Editing an antibody against EutN

The target was the ethanolamine utilization protein EutN, from bacteria of the candidate phyla: MLHVTERAKEALLEKKRSANIGNANVALRLAPLSGGRLALVADSPRAGDQVVTYKESTVLLVDAELSGSILAGRTVDCRPAEDGRLEVVVTNSAA

The starting antibody Fv, with its heavy and light chains each numbered sequentially: VH: DVQLQESGPSLVKPSQTLSLTCSVTGDSISLDVWSWIRKFPGNRLEYMGYVDFDGDPDYNPSLKSRISITRDTSKNQYYLDLNSVTTEDTATYYCANNPDEYWGQGTLVTVSA VL: DIVLTQSPATLSVTPGNSVSLSCRASQSVKPLLHWYQQKSHESPRLLIKFVDFRLSGIPSRFSGSGSGTDFTLSINSVETEDFGMYFCQQANLDPPTFGGGTKLEIK

Folding the sequences together gives this model.
Amino acid sequence: MLHVTERAKEALLEKKRSANIGNANVALRLAPLSGGRLALVADSPRAGDQVVTYKESTVLLVDAELSGSILAGRTVDCRPAEDGRLEVVVTNSAA
Amino acid sequence: DVQLQESGPSLVKPSQTLSLTCSVTGDSISLDVWSWIRKFPGNRLEYMGYVDFDGDPDYNPSLKSRISITRDTSKNQYYLDLNSVTTEDTATYYCANNPDEYWGQGTLVTVSA
Amino acid sequence: DIVLTQSPATLSVTPGNSVSLSCRASQSVKPLLHWYQQKSHESPRLLIKFVDFRLSGIPSRFSGSGSGTDFTLSINSVETEDFGMYFCQQANLDPPTFGGGTKLEIK
Repeated sequence: MLHVTERAKEALLEKKRSANIGNANVALRLAPLSGGRLALVADSPRAGDQVVTYKESTVLLVDAELSGSILAGRTVDCRPAEDGRLEVVVTNSAA
Repeated sequence: DVQLQESGPSLVKPSQTLSLTCSVTGDSISLDVWSWIRKFPGNRLEYMGYVDFDGDPDYNPSLKSRISITRDTSKNQYYLDLNSVTTEDTATYYCANNPDEYWGQGTLVTVSA
Repeated sequence: DIVLTQSPATLSVTPGNSVSLSCRASQSVKPLLHWYQQKSHESPRLLIKFVDFRLSGIPSRFSGSGSGTDFTLSINSVETEDFGMYFCQQANLDPPTFGGGTKLEIK
């Protein structure tokens, strides 16, 4: 449903590690903000989530309602931000 | 378990800046998105804005010219500043995490001369 | 702004009976339509997000449904602890907006 690029998986893994999440059951969730914008939050898996793993770690959780609707067919990627941090982005492009 | 607590003045004069603090315990604010919502007399709720995981804010367009939401991760607190208040800003102010699963108890702020 | 119209404004019910609360949006807001409960002297509590996803810890007697512009919160076999205010919220379009609320009270 939602596609995640390899470099986005690496960026998500690095963000998870940098956040120093002490609970092994907690990963990053792609959560809706106002106006259809999306953000990352720390959260635990829920039934029906789309779960993205990378190097045997859960790096992204997405609510089934979102991955099956407004996020269906879209891609999670990353790009350098102005301050040098990797910014996780969601695109509609096939590439 | 996550707990949020609003603090700040209960009375503010017109034209002044309303400043509130949300203190969070039981989780790190750097791991979530944090909102301010207010409830006017008559039960009307208004979403004011948030500060995200990266510390970047976004605001309701109706408030954009006079609102500021910031955070201090070392104190585990985030803040609301609302400039140039009028009596129409009298409301109960709530802090909440996004997607609004945990809310503070709310603090009534009255704007009156 | 998206207007959410909740009806009825007040709903009186005897415990044990079932009720439905309506939220109508001025334009499509699916899937970002959420329901909150606020009891007297308490903060709002999120019950259901994404139209029909009930949060952990919320009793199964609460359910949500709807499409496009018409949404419903159902409470099967109302209990005395359920009385209070119920608000719908949309977050699909800026700014997020809330309905005016439905007061659920004992008959």

Every structure here, and every gain, loss or tie, was computed rather than measured.

The first mutant put tryptophan in place of heavy Asp32 and glutamine in place of light Ala91, and it was predicted to bind far less strongly than the starting design. Asp32 had rested against the target's Val41, while Ala91 had made a backbone hydrogen bond to the target's Gly35. The mutant could not be placed reliably on the target. Either larger side chain may have been a poor fit, and both edits were dropped.

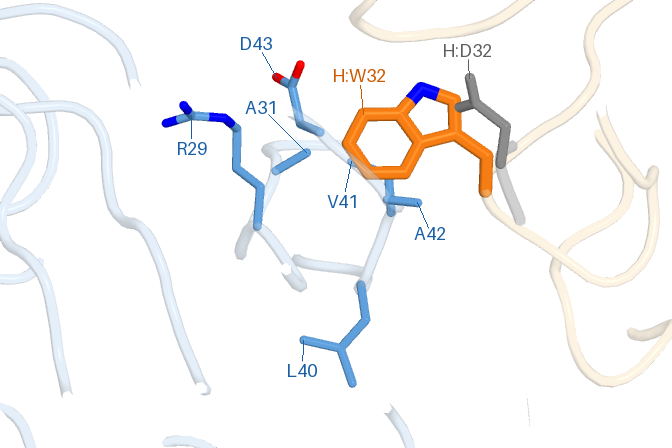
Tryptophan in place of heavy Asp32, laid onto the earlier pose near the target's Arg29, Val41 and Ala42, with the old side chain gray, the new one orange and the target blue. The close-ups each come from a single predicted structure, whose polar contacts are dashed; a bond that most other predictions lack is treated as absent in the text.

The mutant bearing arginine in place of heavy Phe53 and leucine in place of light Lys49 was expected to stick far worse than the working design, still the starting antibody. Phe53 had lain on a hydrophobic patch formed by the target's Leu28, Leu40 and Val41, an unpromising place for a charge. Removing Lys49 might have eased repulsion from the target's Arg46, but no dependable pose emerged to separate the effects.

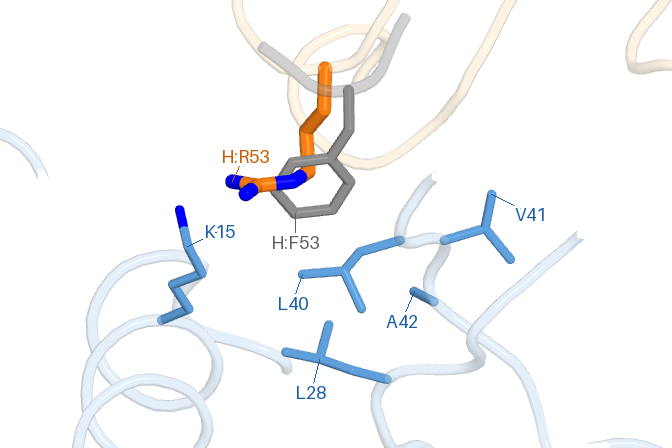
Arginine in place of heavy Phe53, laid onto the earlier pose near the target's Leu28, Leu40 and Val41.

Next came tyrosine in place of heavy Phe53, threonine in place of light Leu93 and glycine in place of light Asp94. The predicted verdict was a large loss. Tyrosine brought a hydroxyl to the hydrophobic patch, and glycine removed a side chain that had hydrogen-bonded to the target's Ser34. Leu93 had only grazed the target's Gly35. With the complex too uncertain to read, no single edit could be blamed.

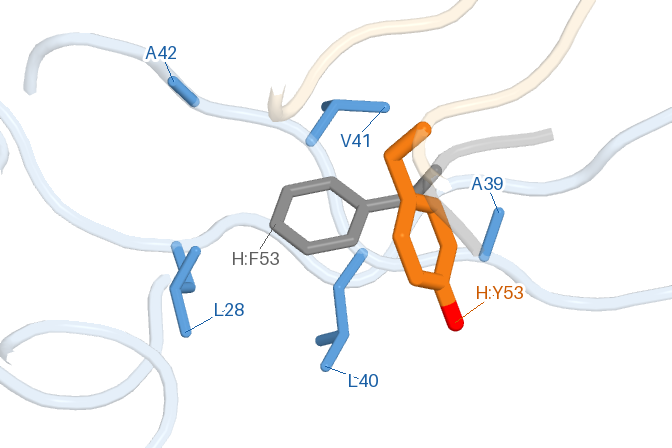
Tyrosine in place of heavy Phe53, near the target's Leu28, Leu40 and Val41.

Predicted affinity with glutamate in place of light Asp94 stood about level with that of the working design. The longer side chain gave up the hydrogen bond to the target's Ser34 and only brushed Ser34 and Gly35. That bond therefore seemed dispensable, at least with the negative charge retained. The edit was not kept.

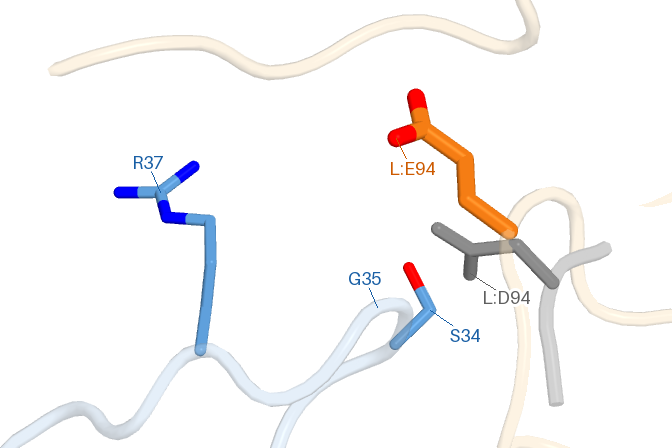
Glutamate in place of light Asp94, near the target's Ser34, Gly35 and Arg37.

With tyrosine in place of heavy Asp54, the antibody was predicted to bind much less strongly. Asp54, in the second heavy-chain binding loop, had formed a salt bridge with the target's Arg85. The mutant had no trustworthy pose, but this lone edit suggested that a bulky neutral ring was a poor substitute for a small acid facing arginine.

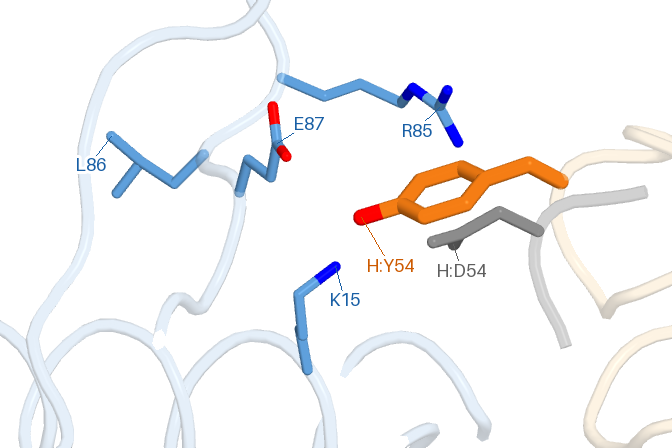
Tyrosine in place of heavy Asp54, laid onto the earlier pose near the target's Lys15 and Arg85.

The mutant carrying lysine in place of light Leu32 and arginine in place of light Asn92 was expected to hold the target far more weakly than the working design. Leu32 had sat against the target's Pro32, and Asn92 at the fringe of its Gly35 and Gly36. The new binding geometry was unresolved. Neither spot offered an obvious acidic partner, which may have made the added positive charges costly.

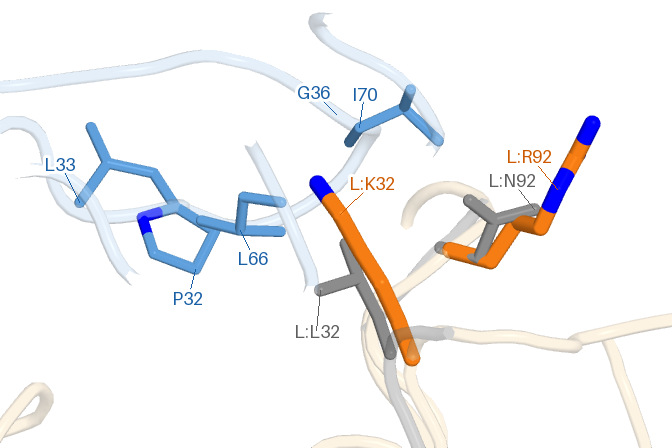
Lysine in place of light Leu32 and arginine in place of light Asn92, laid onto the earlier pose near the target's Pro32, Gly36 and Ile70.

Another mutant combined glycine in place of heavy Val33, tyrosine in place of heavy Asp58 and glycine in place of light Asp52. The computed result was a loss, again without a reliable pose. Val33 had touched the target's Leu33, and Asp58 had paired with its Arg37. Giving up those contacts plausibly outweighed any relief from removing Asp52, which had sat near the like charge of the target's Glu65.

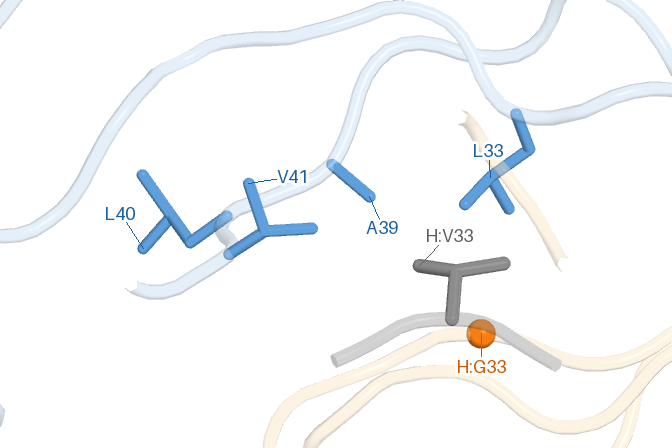
Glycine in place of heavy Val33, near the target's Leu33 and Val41.

Modelled affinity with proline in place of light Leu93 fell far below that of the working design. Leucine had hardly met the target's Gly35, so lost contacts did not explain the drop, and the mutant's placement was uncertain. Proline restricts the backbone and lacks an amide hydrogen, either of which could have upset this third light-chain loop.

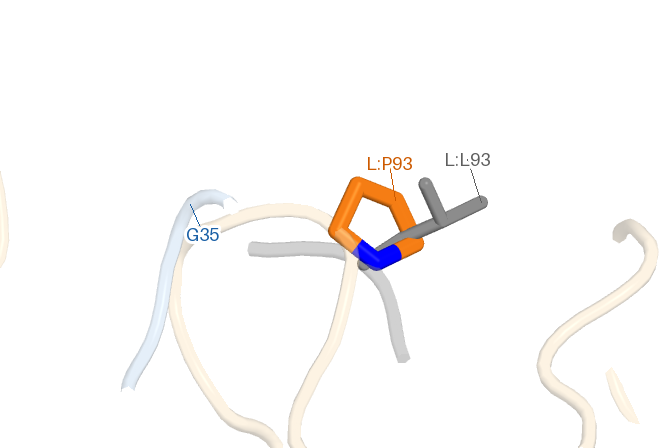
Proline in place of light Leu93, near the target's Gly35.

With phenylalanine in place of heavy Val33, binding was predicted to be far weaker. Valine had fitted against the target's Leu33, whereas the mutant found no convincing pose. Both side chains are hydrophobic, so the likelier problem was too little room for a rigid ring.

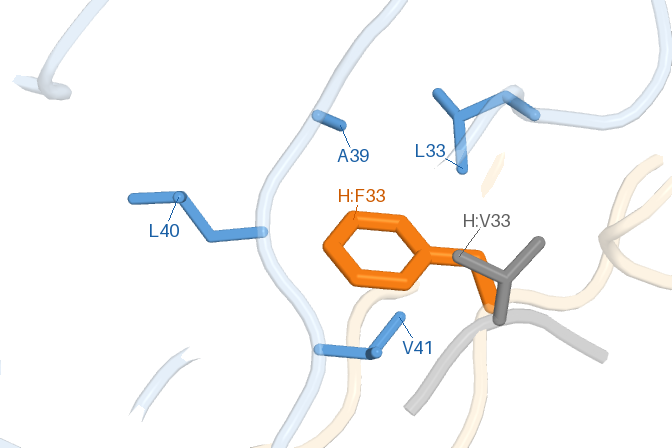
Phenylalanine in place of heavy Val33, near the target's Leu33, Ala39 and Val41.

The mutant bearing methionine in place of heavy Phe53 and glycine in place of light Leu93 was expected to stick better than the working design. Methionine stayed on the target's Val41 but lost the ring's contacts with Leu28 and Leu40. Gly93 made a new backbone hydrogen bond to the target's Gly35, perhaps because glycine can adopt angles that other residues resist. Elsewhere, heavy Leu31 reached the target's Ile21, and light Asp94 let go of its Ser34. The credit could not be divided, and both edits entered the working design.

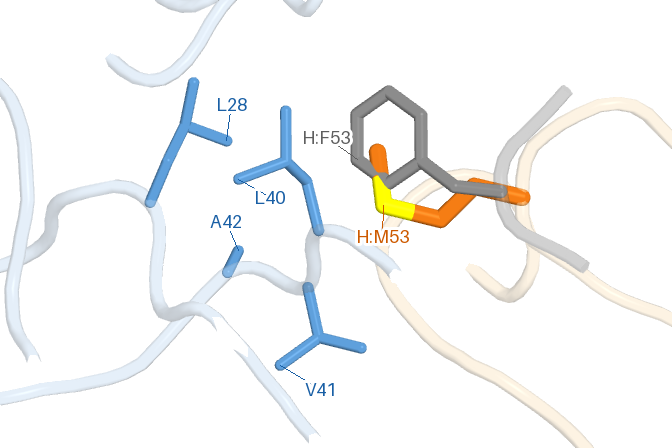
Methionine in place of heavy Phe53, near the target's Leu28, Leu40 and Val41.

Arginine in place of light Lys49, a framework residue, drew a neutral prediction. In the updated working design, lysine formed a salt bridge with the target's Asp63 while sitting near its Arg46. Arginine lost the bridge and kept the repulsion, and light Phe53 slipped off Arg46. New contacts from heavy Asp56 to the target's Arg85 and from heavy Asn98 to its Leu33 may have compensated. Lysine stayed.

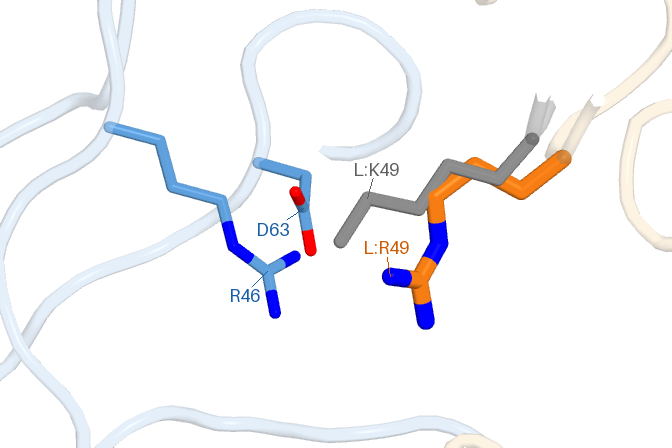
Arginine in place of light Lys49, near the target's Arg46 and Asp63.

Predicted affinity with tryptophan in place of heavy Asp32, tyrosine in place of light Phe50 and glutamine in place of light Asp94 stood far below that of the working design. Phe50 had nestled among the target's Pro32, Asp63, Glu65 and Leu66, where a hydroxyl might not fit, and glutamine removed an acid near its Arg37. No clear pose resulted. Tryptophan beside the target's Val41 had now featured in two large losses, though never alone.

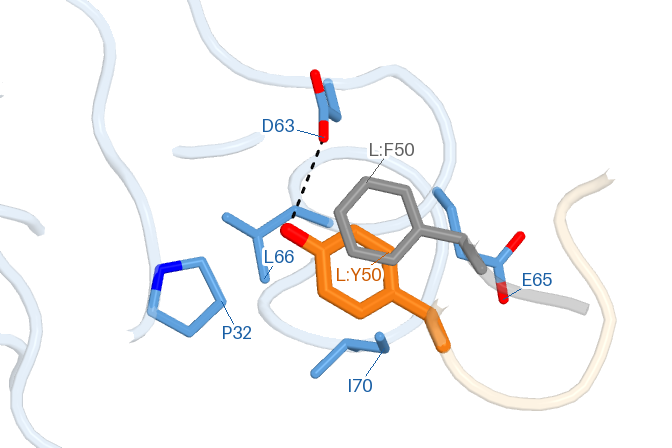
Tyrosine in place of light Phe50, near the target's Pro32, Asp63, Glu65 and Leu66.

With leucine in place of light Ala91, the antibody was predicted to bind more strongly. Alanine had by now been making backbone hydrogen bonds to the target's Gly35 and Gly36. Leucine preserved them and added a hydrophobic contact with the target's Leu33, apparently filling space that alanine left empty. The polar glutamine tried here earlier may have suited that surface less well. Leucine joined the working design.

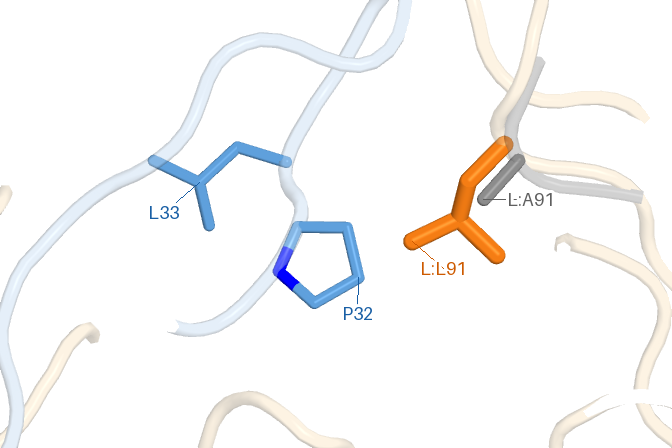
Leucine in place of light Ala91, near the target's Pro32 and Leu33.

The mutant bearing asparagine in place of heavy Asp32, tryptophan in place of heavy Asn98 and glutamate in place of light Asp94 was expected to grip better than the working design. Asn98, in the third heavy-chain loop, had touched the target's Leu33. Tryptophan spread across the target's Arg29, Ala31, Pro32, Leu33 and Val41 and hydrogen-bonded to the Pro32 backbone. Asn32 maintained the Val41 contact, Glu94 preserved a salt bridge that Asp94 now made with the target's Arg37, and heavy Asp54 gained a backbone hydrogen bond with its Arg85. The broad ring was the most visible change, but it was never tested alone. All three edits were carried forward.

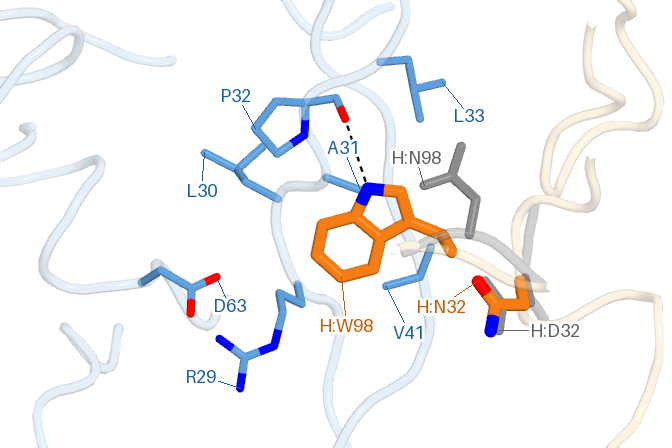
Tryptophan in place of heavy Asn98 and asparagine in place of heavy Asp32, near the target's Arg29, Pro32, Leu33 and Val41.

Then came leucine in place of heavy Val33, tryptophan in place of light Leu32 and alanine in place of light Asn92. The predicted verdict was roughly a tie. Heavy Leu33 kept valine's contact with the target's Leu33 but lost its Val41. Light Trp32 covered the target's Pro32 and reached Ile70, while light Ala92 remained peripheral. Light Lys49 gained a salt bridge to the target's Glu65, but heavy Leu31 left its Ile21 and heavy Asp54 loosened its hold on Arg85. The changes seemed to cancel, and none was kept.

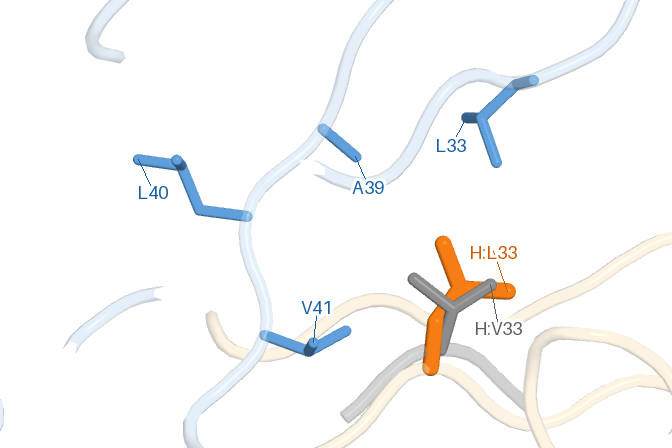
Leucine in place of heavy Val33, near the target's Leu33 and Val41.

The best design overall therefore carried heavy Asn32, Met53 and Trp98 with light Leu91, Gly93 and Glu94. It had a confidently modelled interface and was predicted to bind far better than the start.

Its sequence was: VH: DVQLQESGPSLVKPSQTLSLTCSVTGDSISLNVWSWIRKFPGNRLEYMGYVDMDGDPDYNPSLKSRISITRDTSKNQYYLDLNSVTTEDTATYYCANWPDEYWGQGTLVTVSA VL: DIVLTQSPATLSVTPGNSVSLSCRASQSVKPLLHWYQQKSHESPRLLIKFVDFRLSGIPSRFSGSGSGTDFTLSINSVETEDFGMYFCQQLNGEPPTFGGGTKLEIK

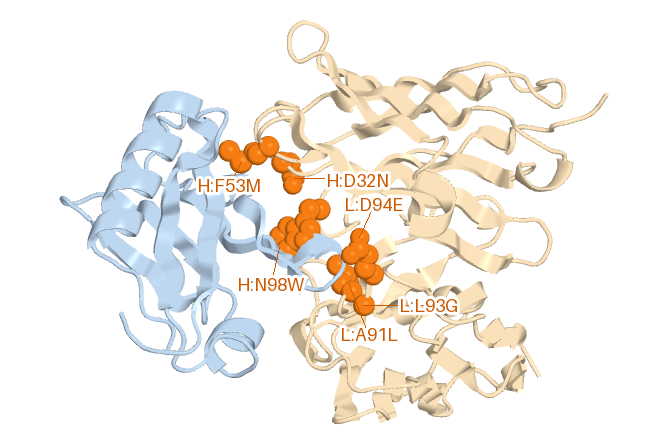
The final complex, with the target pale blue, the antibody pale orange and the side chains that differ from the start as orange spheres.

Taken together, the predictions favored hydrophobic cover over the target's Pro32, Leu33 and Val41. The best design supplied it with tryptophan at heavy 98, leucine at light 91, a modest aliphatic side chain at heavy 33, flexible methionine at heavy 53 and phenylalanine at light 50. Glycine at light 93 accompanied close backbone pairing with the target's Gly35. Around this core, the models favored acids at heavy 54 and 56 facing the target's Arg85, and at heavy 58 and light 94 facing its Arg37.

The clearest things to avoid, each predicted to be very costly alone, were phenylalanine at heavy 33, tyrosine at heavy 54 and proline at light 93. Tryptophan at heavy 32, arginine or tyrosine at heavy 53, and positive charges at light 32 and 92 were also suspect, though they lost only in combination with other edits.